The target was a 4Fe-4S ferredoxin-type domain-containing protein from Marinilabiliales, or possibly one domain of it: MKKQKELKLNPFQLNVLLNEEEKQDFQFLLENGVYCNNCKAVCPKGVVDYTASLDDLNDIRIEGHCAACGHKVVRIMELGEDRSFFEKVMEFRQSIQN

The starting binder was a nanobody of 120 residues: QVQLQESGGGLVQAGGSLRLSCAASGSTSSILSMGWYRQAPGKEREFVAGITRGGSTNYADSVKGRFTISRDNDTVYLQMNSLKPEDTAVYYCAAIARRGGSSDYYDFYWGQGTQVTVSS

Predicted structure:
């Protein structure tokens, strides 16, 4: 259960996995919660070229670049312990392994 | 732990203005950003506005040009102008806080909400 394969998510897959409240939280986090260690602040001009993935704990990992300085930034949306999200993720993982 | 306390809600006629406040207390040094969500009866919660500790702001399209978020230390304000009946909702203060040092994880905190009612 805990050693799941990391999976990159395209925008459609991400949209299907997140419910409407999780999508709102994702947007708030992306705009307001991604810290840049180079700028020593939440990304002043936001995050660009980001990708999302499911990690081995079924959390959503967001990776991108600070729009102000270009440095790599990372943030984890900790959804893997949410039972309803976990069930959707496991159904998704099974659907792509068939 | 972070605690959030909203104030400033109430009843106002369409076209009017209100100013909401949200005071944060507790472990406030960990707060990266604060913002506002709202939830109308029978609808899902939606994002309204956010502000980072550095002062960068962002808004939902439905409120741009009418709402202004601002920050004074650990208190965040939402100035709501040109209010419409569709702005009627419970408004919740939200905060994103860093979970220790350089962790890639965060904690999400909510206030208990304040009612805004806009009559036509």

Residues are numbered sequentially along each chain, without an antibody numbering scheme. All structures and outcomes here are computed predictions, plausible but untested by experiment.

The site on the target had three parts. A helix running through Glu21, Asp25, Phe28, Leu29, Glu31 and Asn32 offered a hydrophobic patch bordered by acidic and polar groups. Nearby loops supplied Tyr35, Val42 and Pro44, and a strand from Val74 to Met77 led to Glu78. The binder laid framework residues Tyr37, Arg45 and Phe47 against the helix. Of its three binding loops, CDR1 and CDR2 gathered around target Asn32, while CDR3 reached from the helix to the strand. Each round of edits was made on the best design so far, called the working design.

## Design 1: Asn58Arg

Binder Asn58, in CDR2, rested against target Glu31 and hydrogen-bonded to target Asn32. With arginine there, the nanobody was predicted to bind much more weakly. No reliable pose emerged, but the long side chain may have been unable to reproduce asparagine's short-range hydrogen bond.

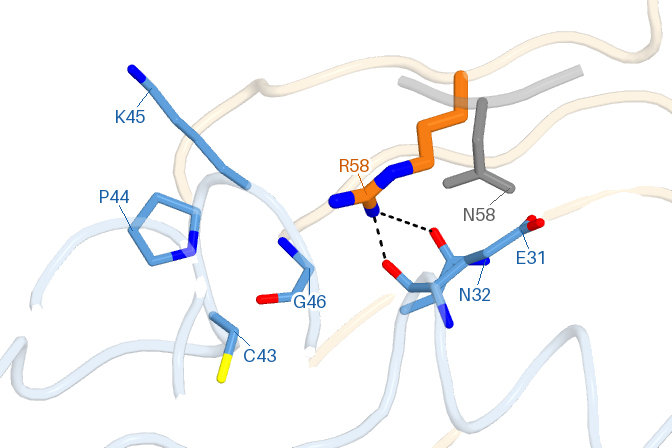
Asn58Arg near target Glu31, Asn32 and Pro44, with the old side chain gray, the new one orange and target residues blue. Here and below, any dashes link polar atoms that lie close in one sampled model; the discussion ignores those that don't recur across predictions.

## Design 2: Asp104Met

In CDR3, binder Asp104 lay against target Val74 and Ile76, its backbone bonding to Arg75 and Ile76 of that strand. Methionine came out far behind in the prediction, and its contacts could not be assigned. Although the neighbours were hydrophobic, aspartate may have helped shape the loop for backbone pairing.

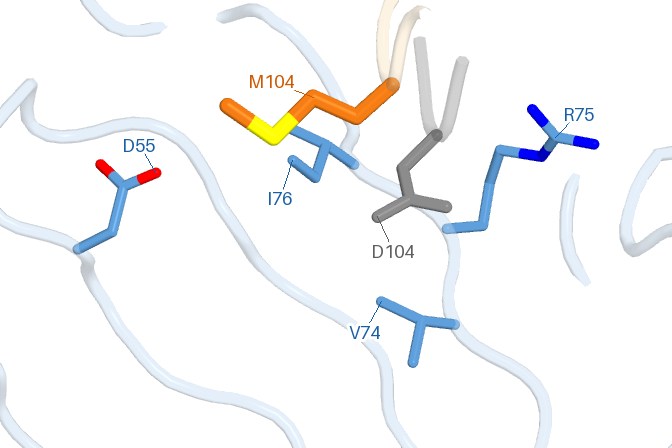
Asp104Met laid onto the earlier pose, beside target Val74, Arg75 and Ile76.

## Design 3: Ala94Phe

Binder Ala94, at the base of CDR3, only grazed target Phe28. The edit was predicted to weaken binding greatly and left the pose uncertain. Several binder side chains already surrounded Phe28, so there was probably no room for another ring.

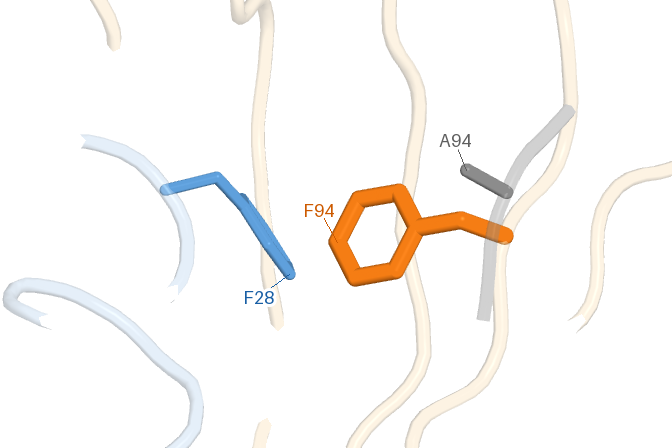
Ala94Phe beside target Phe28.

## Design 4: Arg98Leu and Tyr106Phe

Both edits fell in CDR3, where Arg98 brushed target Tyr35 and Tyr106 sat against target Leu29, Arg75, Ile76 and Met77. The pair came out behind in the prediction. Without a dependable pose, this design could not show which edit was responsible, and the starting nanobody remained the working design.

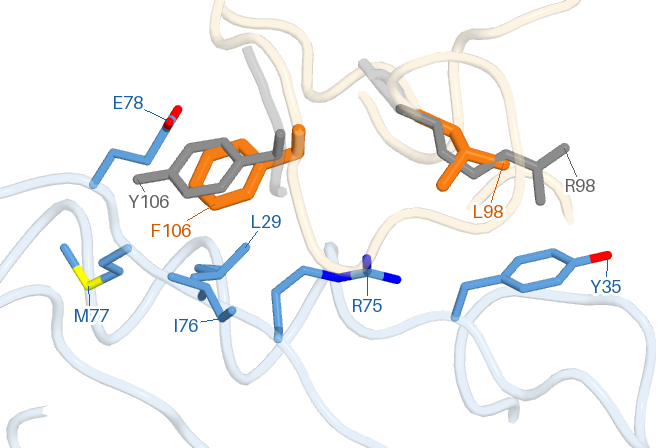
Arg98Leu and Tyr106Phe among target Leu29, Tyr35, Arg75 and Met77.

## Design 5: Arg98Gln

Binder Arg98, with its marginal contact to target Tyr35, was now changed alone. The glutamine variant was predicted to bind much more tightly and became the working design. Gln98 settled against Tyr35 and hydrogen-bonded to target Arg75, probably because a neutral amide can accept a bond from arginine, which a second arginine side chain cannot. A few contacts shifted elsewhere, including the loss of binder Ser56's bond to the backbone of target Pro44.

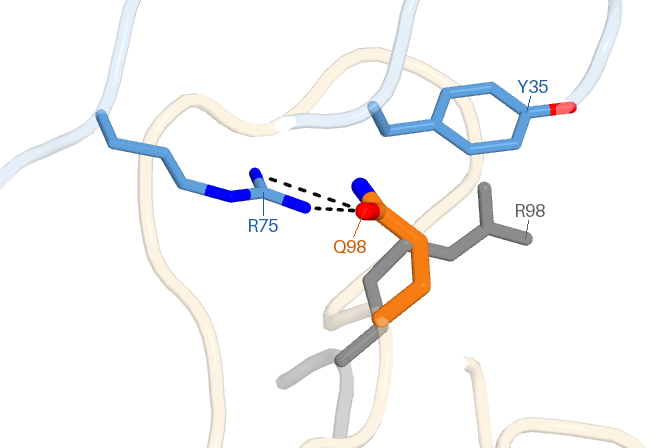
Arg98Gln with target Tyr35 and Arg75.

## Design 6: Ser33Asp and Ile51Leu

Binder Ser33, in CDR1, touched target Asn32 and hydrogen-bonded to its backbone, while Ile51 in CDR2 scarcely reached the same residue. Together the edits were predicted to weaken binding sharply. The complex could not be placed with confidence. A carboxylate is a poor partner for a backbone carbonyl, which made Asp33 a suspect, though the leucine's effect was not separated.

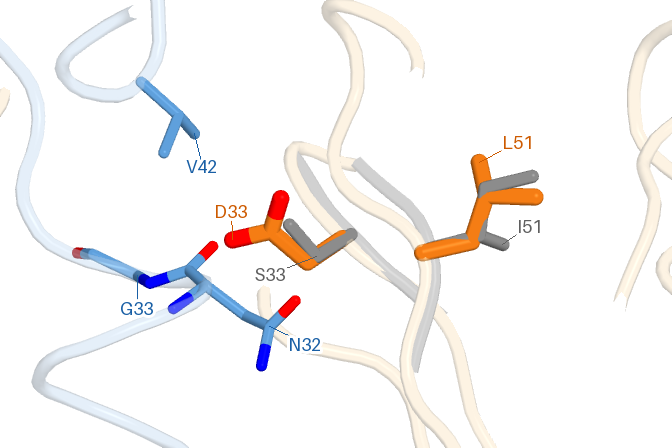
Ser33Asp and Ile51Leu laid onto the earlier pose, near target Asn32, Gly33 and Val42.

## Design 7: Arg99Lys and Tyr106Val

In the working design's CDR3, Arg99 formed a salt bridge with target Glu78, and Tyr106 leaned on target Leu29 and Arg75. This variant was predicted to bind more weakly. Lys99 and Val106 kept those same partners, so their contacts did not explain the result. Among several changes elsewhere, binder Tyr37 traded its hydrogen bond to target Asp25 for one to the backbone of target Gln24.

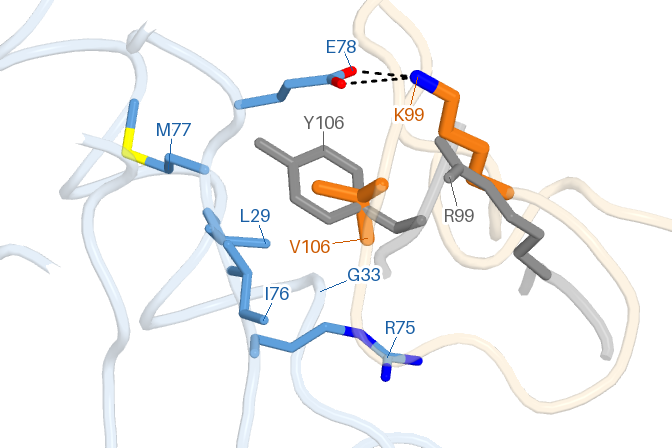
Arg99Lys and Tyr106Val with target Leu29, Arg75 and Glu78.

## Design 8: Gln98Glu

Binder Gln98, which contacted target Tyr35 and Arg75, was exchanged for its acidic counterpart. The prediction put this design far behind. Glu98 hardly reached Tyr35 and lost the bond to Arg75, with no salt bridge in its place. The position therefore seemed to favor a neutral amide over simple charge complementarity, perhaps because a carboxylate is costlier to remove from water.

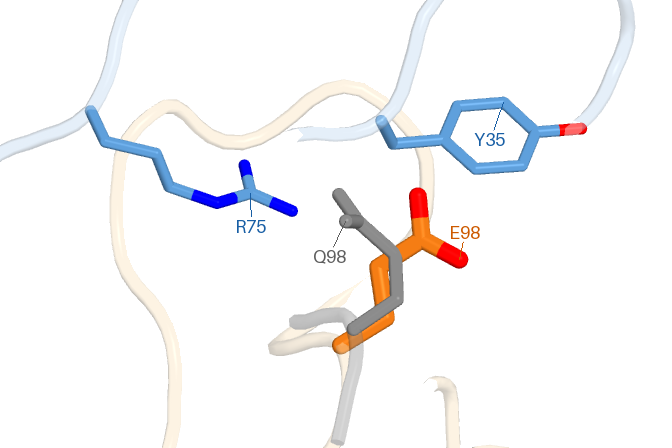
Gln98Glu with target Tyr35 and Arg75.

## Design 9: Ser56Lys and Tyr106Phe

Binder Ser56, in CDR2, now only skimmed target Pro44, while binder Tyr106 lay on target Leu29 and Arg75. The two edits were predicted to strengthen binding, and both were carried forward. Lys56 hydrogen-bonded to the backbones of target Glu31 and Cys43, and Phe106 added target Met77 to the ring's contacts. Lysine's reach and the more hydrophobic ring could each have helped, but neither was tested alone.

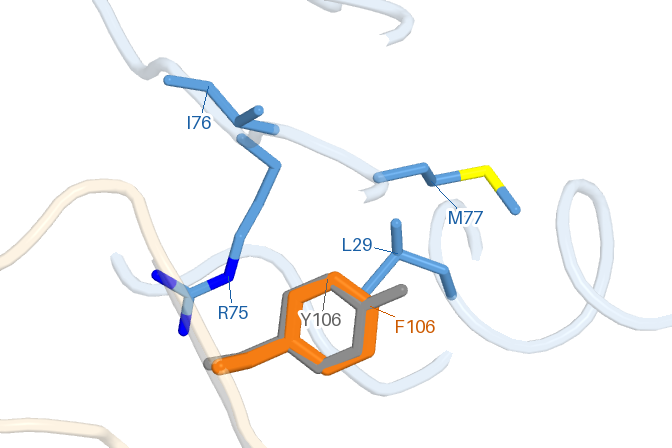
Tyr106Phe among target Leu29, Arg75, Ile76 and Met77.

## Design 10: Ser33Asp

Binder Ser33 still touched target Asn32 and bonded to its backbone when aspartate was tried on its own. The design was predicted to bind much more weakly and gave no trustworthy pose. Aspartate was thus enough to do harm without Ile51Leu, plausibly by forcing extra bulk and charge against the target backbone.

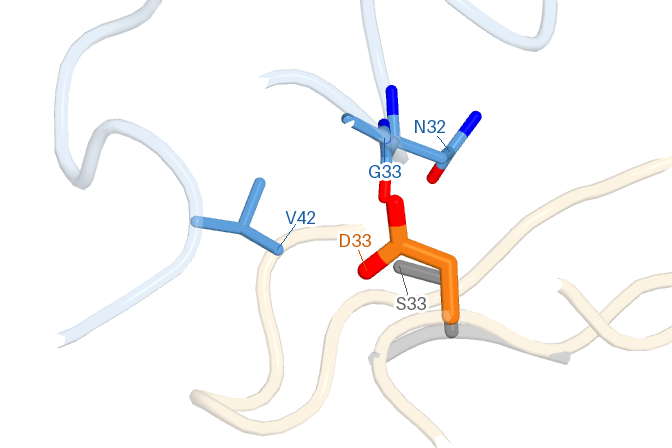
Ser33Asp laid onto the earlier pose, near target Asn32, Gly33 and Val42.

## Design 11: Phe108Trp

Binder Phe108, late in CDR3, covered target Asp25 and Phe28. Tryptophan left predicted binding about the same and was not adopted. It met the same two residues, suggesting that a larger aromatic ring fitted here but had little to add.

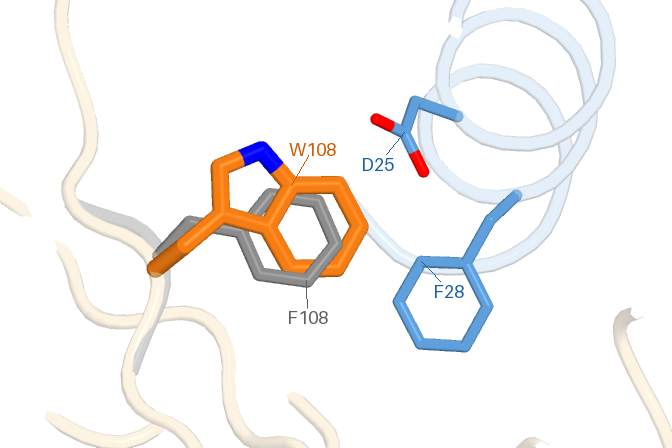
Phe108Trp against target Asp25 and Phe28.

## Design 12: Phe106Leu

The ring of binder Phe106 touched target Leu29, Arg75 and Met77. Leucine came out behind in the prediction. It kept the first two contacts and gained target Gly33 but lost Met77, so an aromatic ring may have spanned the space between helix and strand better.

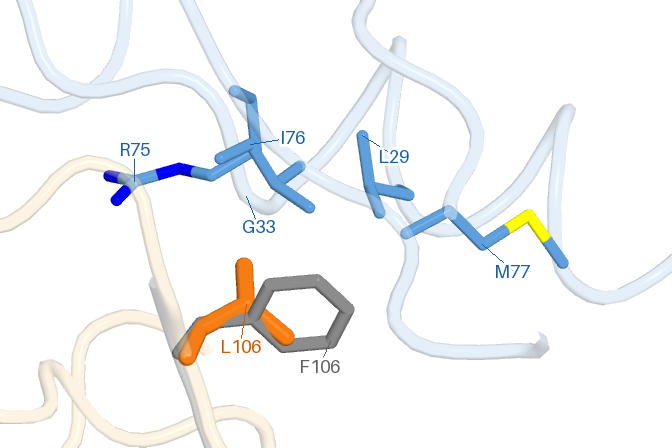
Phe106Leu among target Leu29, Gly33, Arg75 and Met77.

## Design 13: Asn58Glu

Binder Asn58 still lay against target Glu31 and bonded to target Asn32. Glutamate was predicted to weaken binding greatly, and the pose was unresolved. Repulsion from Glu31 may have contributed, but since arginine had also fared badly, losing asparagine's size and hydrogen bonding was the likelier shared cause.

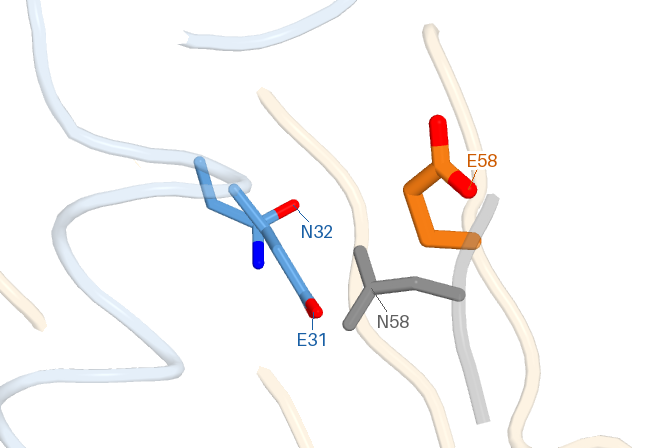
Asn58Glu beside target Glu31 and Asn32.

## Design 14: Ser33Gly

This edit removed the side chain with which binder Ser33 bonded to the backbone of target Asn32. The variant came out ahead in the prediction and became the working design. Binder Gly33 made a backbone-to-backbone hydrogen bond with Asn32, which also gained a bond from the backbone of binder Ile51 and contact with binder Thr52. Removing the side chain probably let both loops close in, outweighing losses such as the bond from binder Lys56 to target Cys43.

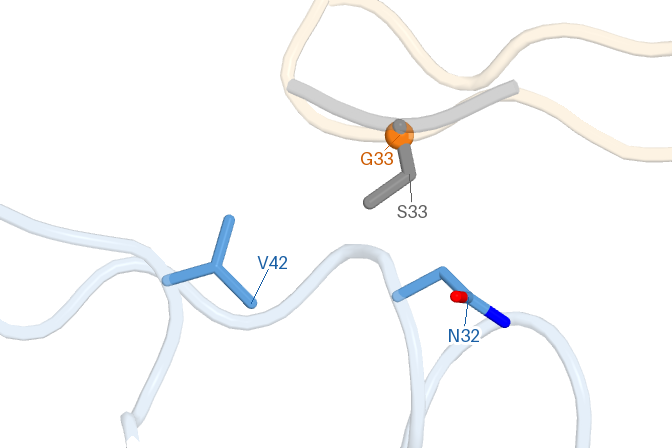
Ser33Gly near target Asn32 and Val42.

## Design 15: Asn58Ser and Phe108Asn

Both binder residues held the target helix, Asn58 at Glu31 and Asn32, and Phe108 at Asp25 and Phe28. With both replaced, the nanobody was predicted to bind much more weakly. Ser58 ended up just touching target Pro11, and Asn108 bonded to target Ser95. These partners lay outside the original site, suggesting that the binder had shifted after losing its hold on the helix.

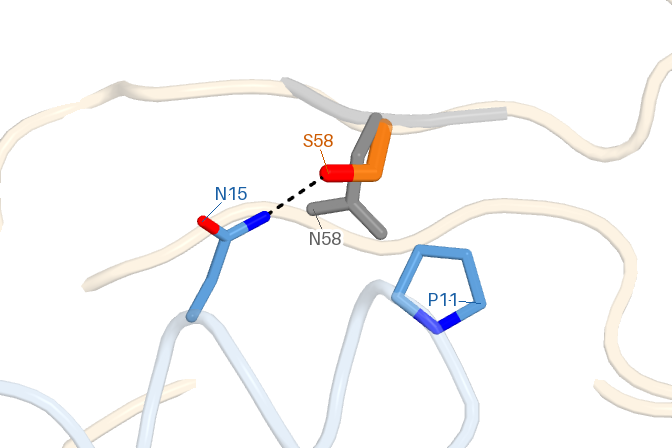
Asn58Ser near target Pro11 and Asn15, with the old binder laid onto the new pose.

## Design 16: Ile51Phe

Binder Ile51 now bonded to target Asn32 through its backbone. Phenylalanine fell far behind in the prediction, with no reliable placement on the target. This side chain usually points into a nanobody's own fold, where a bulky ring could have distorted CDR2.

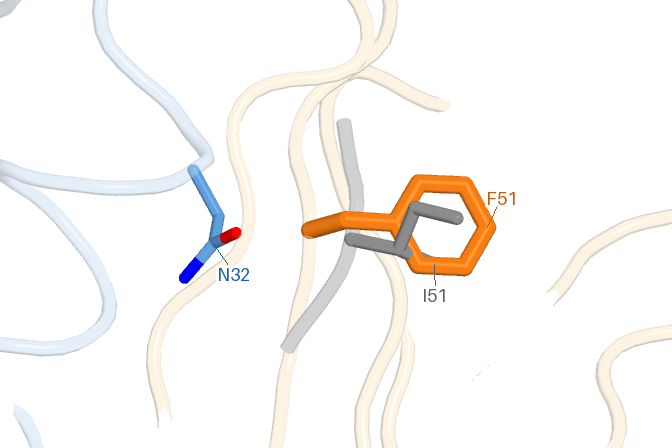
Ile51Phe laid onto the earlier pose, beside target Asn32.

## Design 17: Gly33Ala and Asn58Arg

Binder Gly33 and Asn58 both hydrogen-bonded to target Asn32, and Asn58 also touched target Glu31. The combination was predicted to weaken binding severely. Arg58 formed a salt bridge with Glu31 and Ala33 touched Asn32, but both hydrogen bonds disappeared, as did the one from binder Ile51. The new charge pair apparently could not replace that network, though the cost could not be divided between the edits.

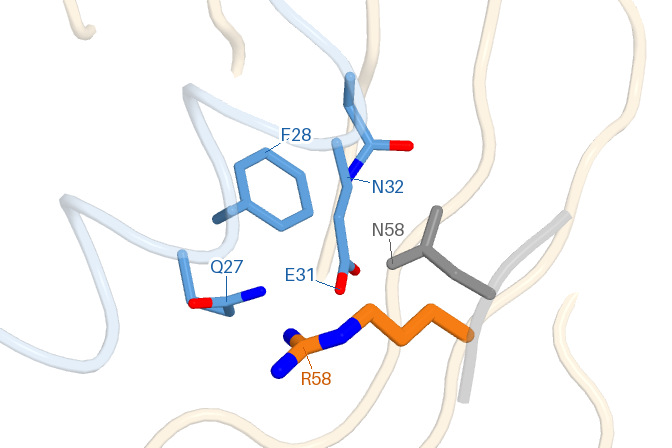
Asn58Arg with target Gln27, Phe28, Glu31 and Asn32.

## Design 18: Met34Leu and Gly50Met

Binder Met34, in CDR1, lightly touched target Phe28, and Gly50, in CDR2, grazed target Phe28 and Asn32. This design was predicted to bind much more weakly, and its contacts were uncertain. Methionine in place of glycine may have crowded the helix, although Leu34 could not be ruled out.

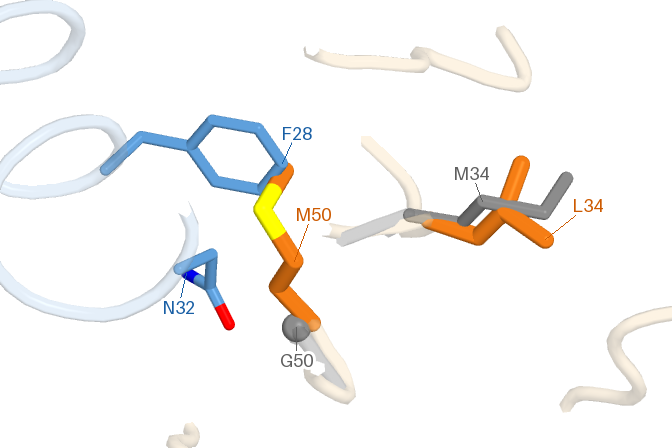
Met34Leu and Gly50Met laid onto the earlier pose, near target Phe28 and Asn32.

## Design 19: Ile51Ser

Binder Ile51, whose backbone bonded to target Asn32, was given a small polar side chain. The design came out about level in the prediction, and isoleucine was kept. Ser51 made the same bond, consistent with a backbone contact that tolerated a smaller side chain but not phenylalanine's bulk.

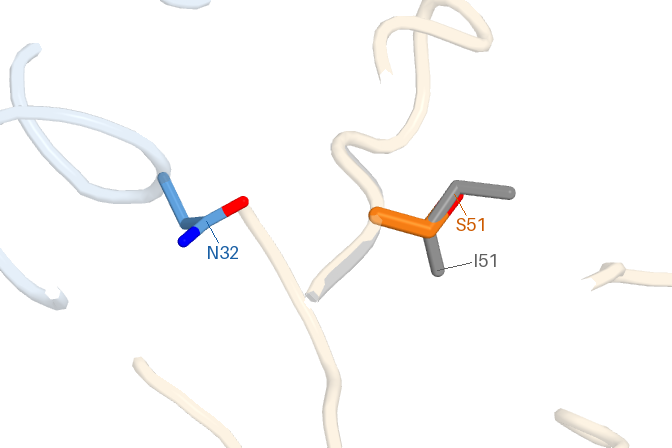
Ile51Ser beside target Asn32.

## The best design and what the target favored

The best design overall was design 14: QVQLQESGGGLVQAGGSLRLSCAASGSTSSILGMGWYRQAPGKEREFVAGITRGGKTNYADSVKGRFTISRDNDTVYLQMNSLKPEDTAVYYCAAIAQRGGSSDYFDFYWGQGTQVTVSS

It carried Ser33Gly, Ser56Lys, Arg98Gln and Tyr106Phe. It was predicted to bind much more tightly than the starting nanobody, and its interface was modelled with confidence.

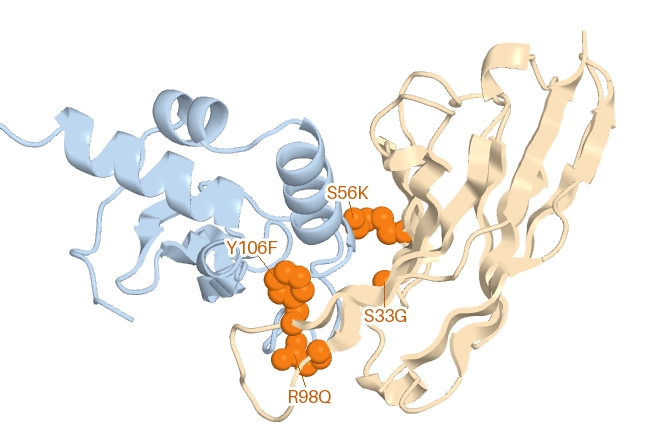
The final complex, with the target pale blue, the binder pale orange and the side chains that differ from the start as orange spheres.

The predictions favored a close polar fit around target Asn32, provided by glycine at binder position 33, the backbone at 51 and asparagine at 58. Nearby, binder Lys56 finished in a salt bridge with target Glu31, though its own contribution was never isolated. Target Phe28 was enclosed by binder Tyr37, Phe47 and Ile96, none of which was varied, and by position 108, where phenylalanine and tryptophan served about equally.

Along the target strand, the predictions favored glutamine at binder position 98 to bond with Arg75, aspartate at 104 where the backbone paired with Ile76, and an aromatic ring at 106 reaching from Leu29 to Met77. A positive side chain at binder position 99 paired with target Glu78.

They argued against added bulk at binder positions 51 and 94, and possibly 50, against aspartate at 33, and against charged replacements for the amides at 58 and 98, even where an opposite charge lay close by on the target.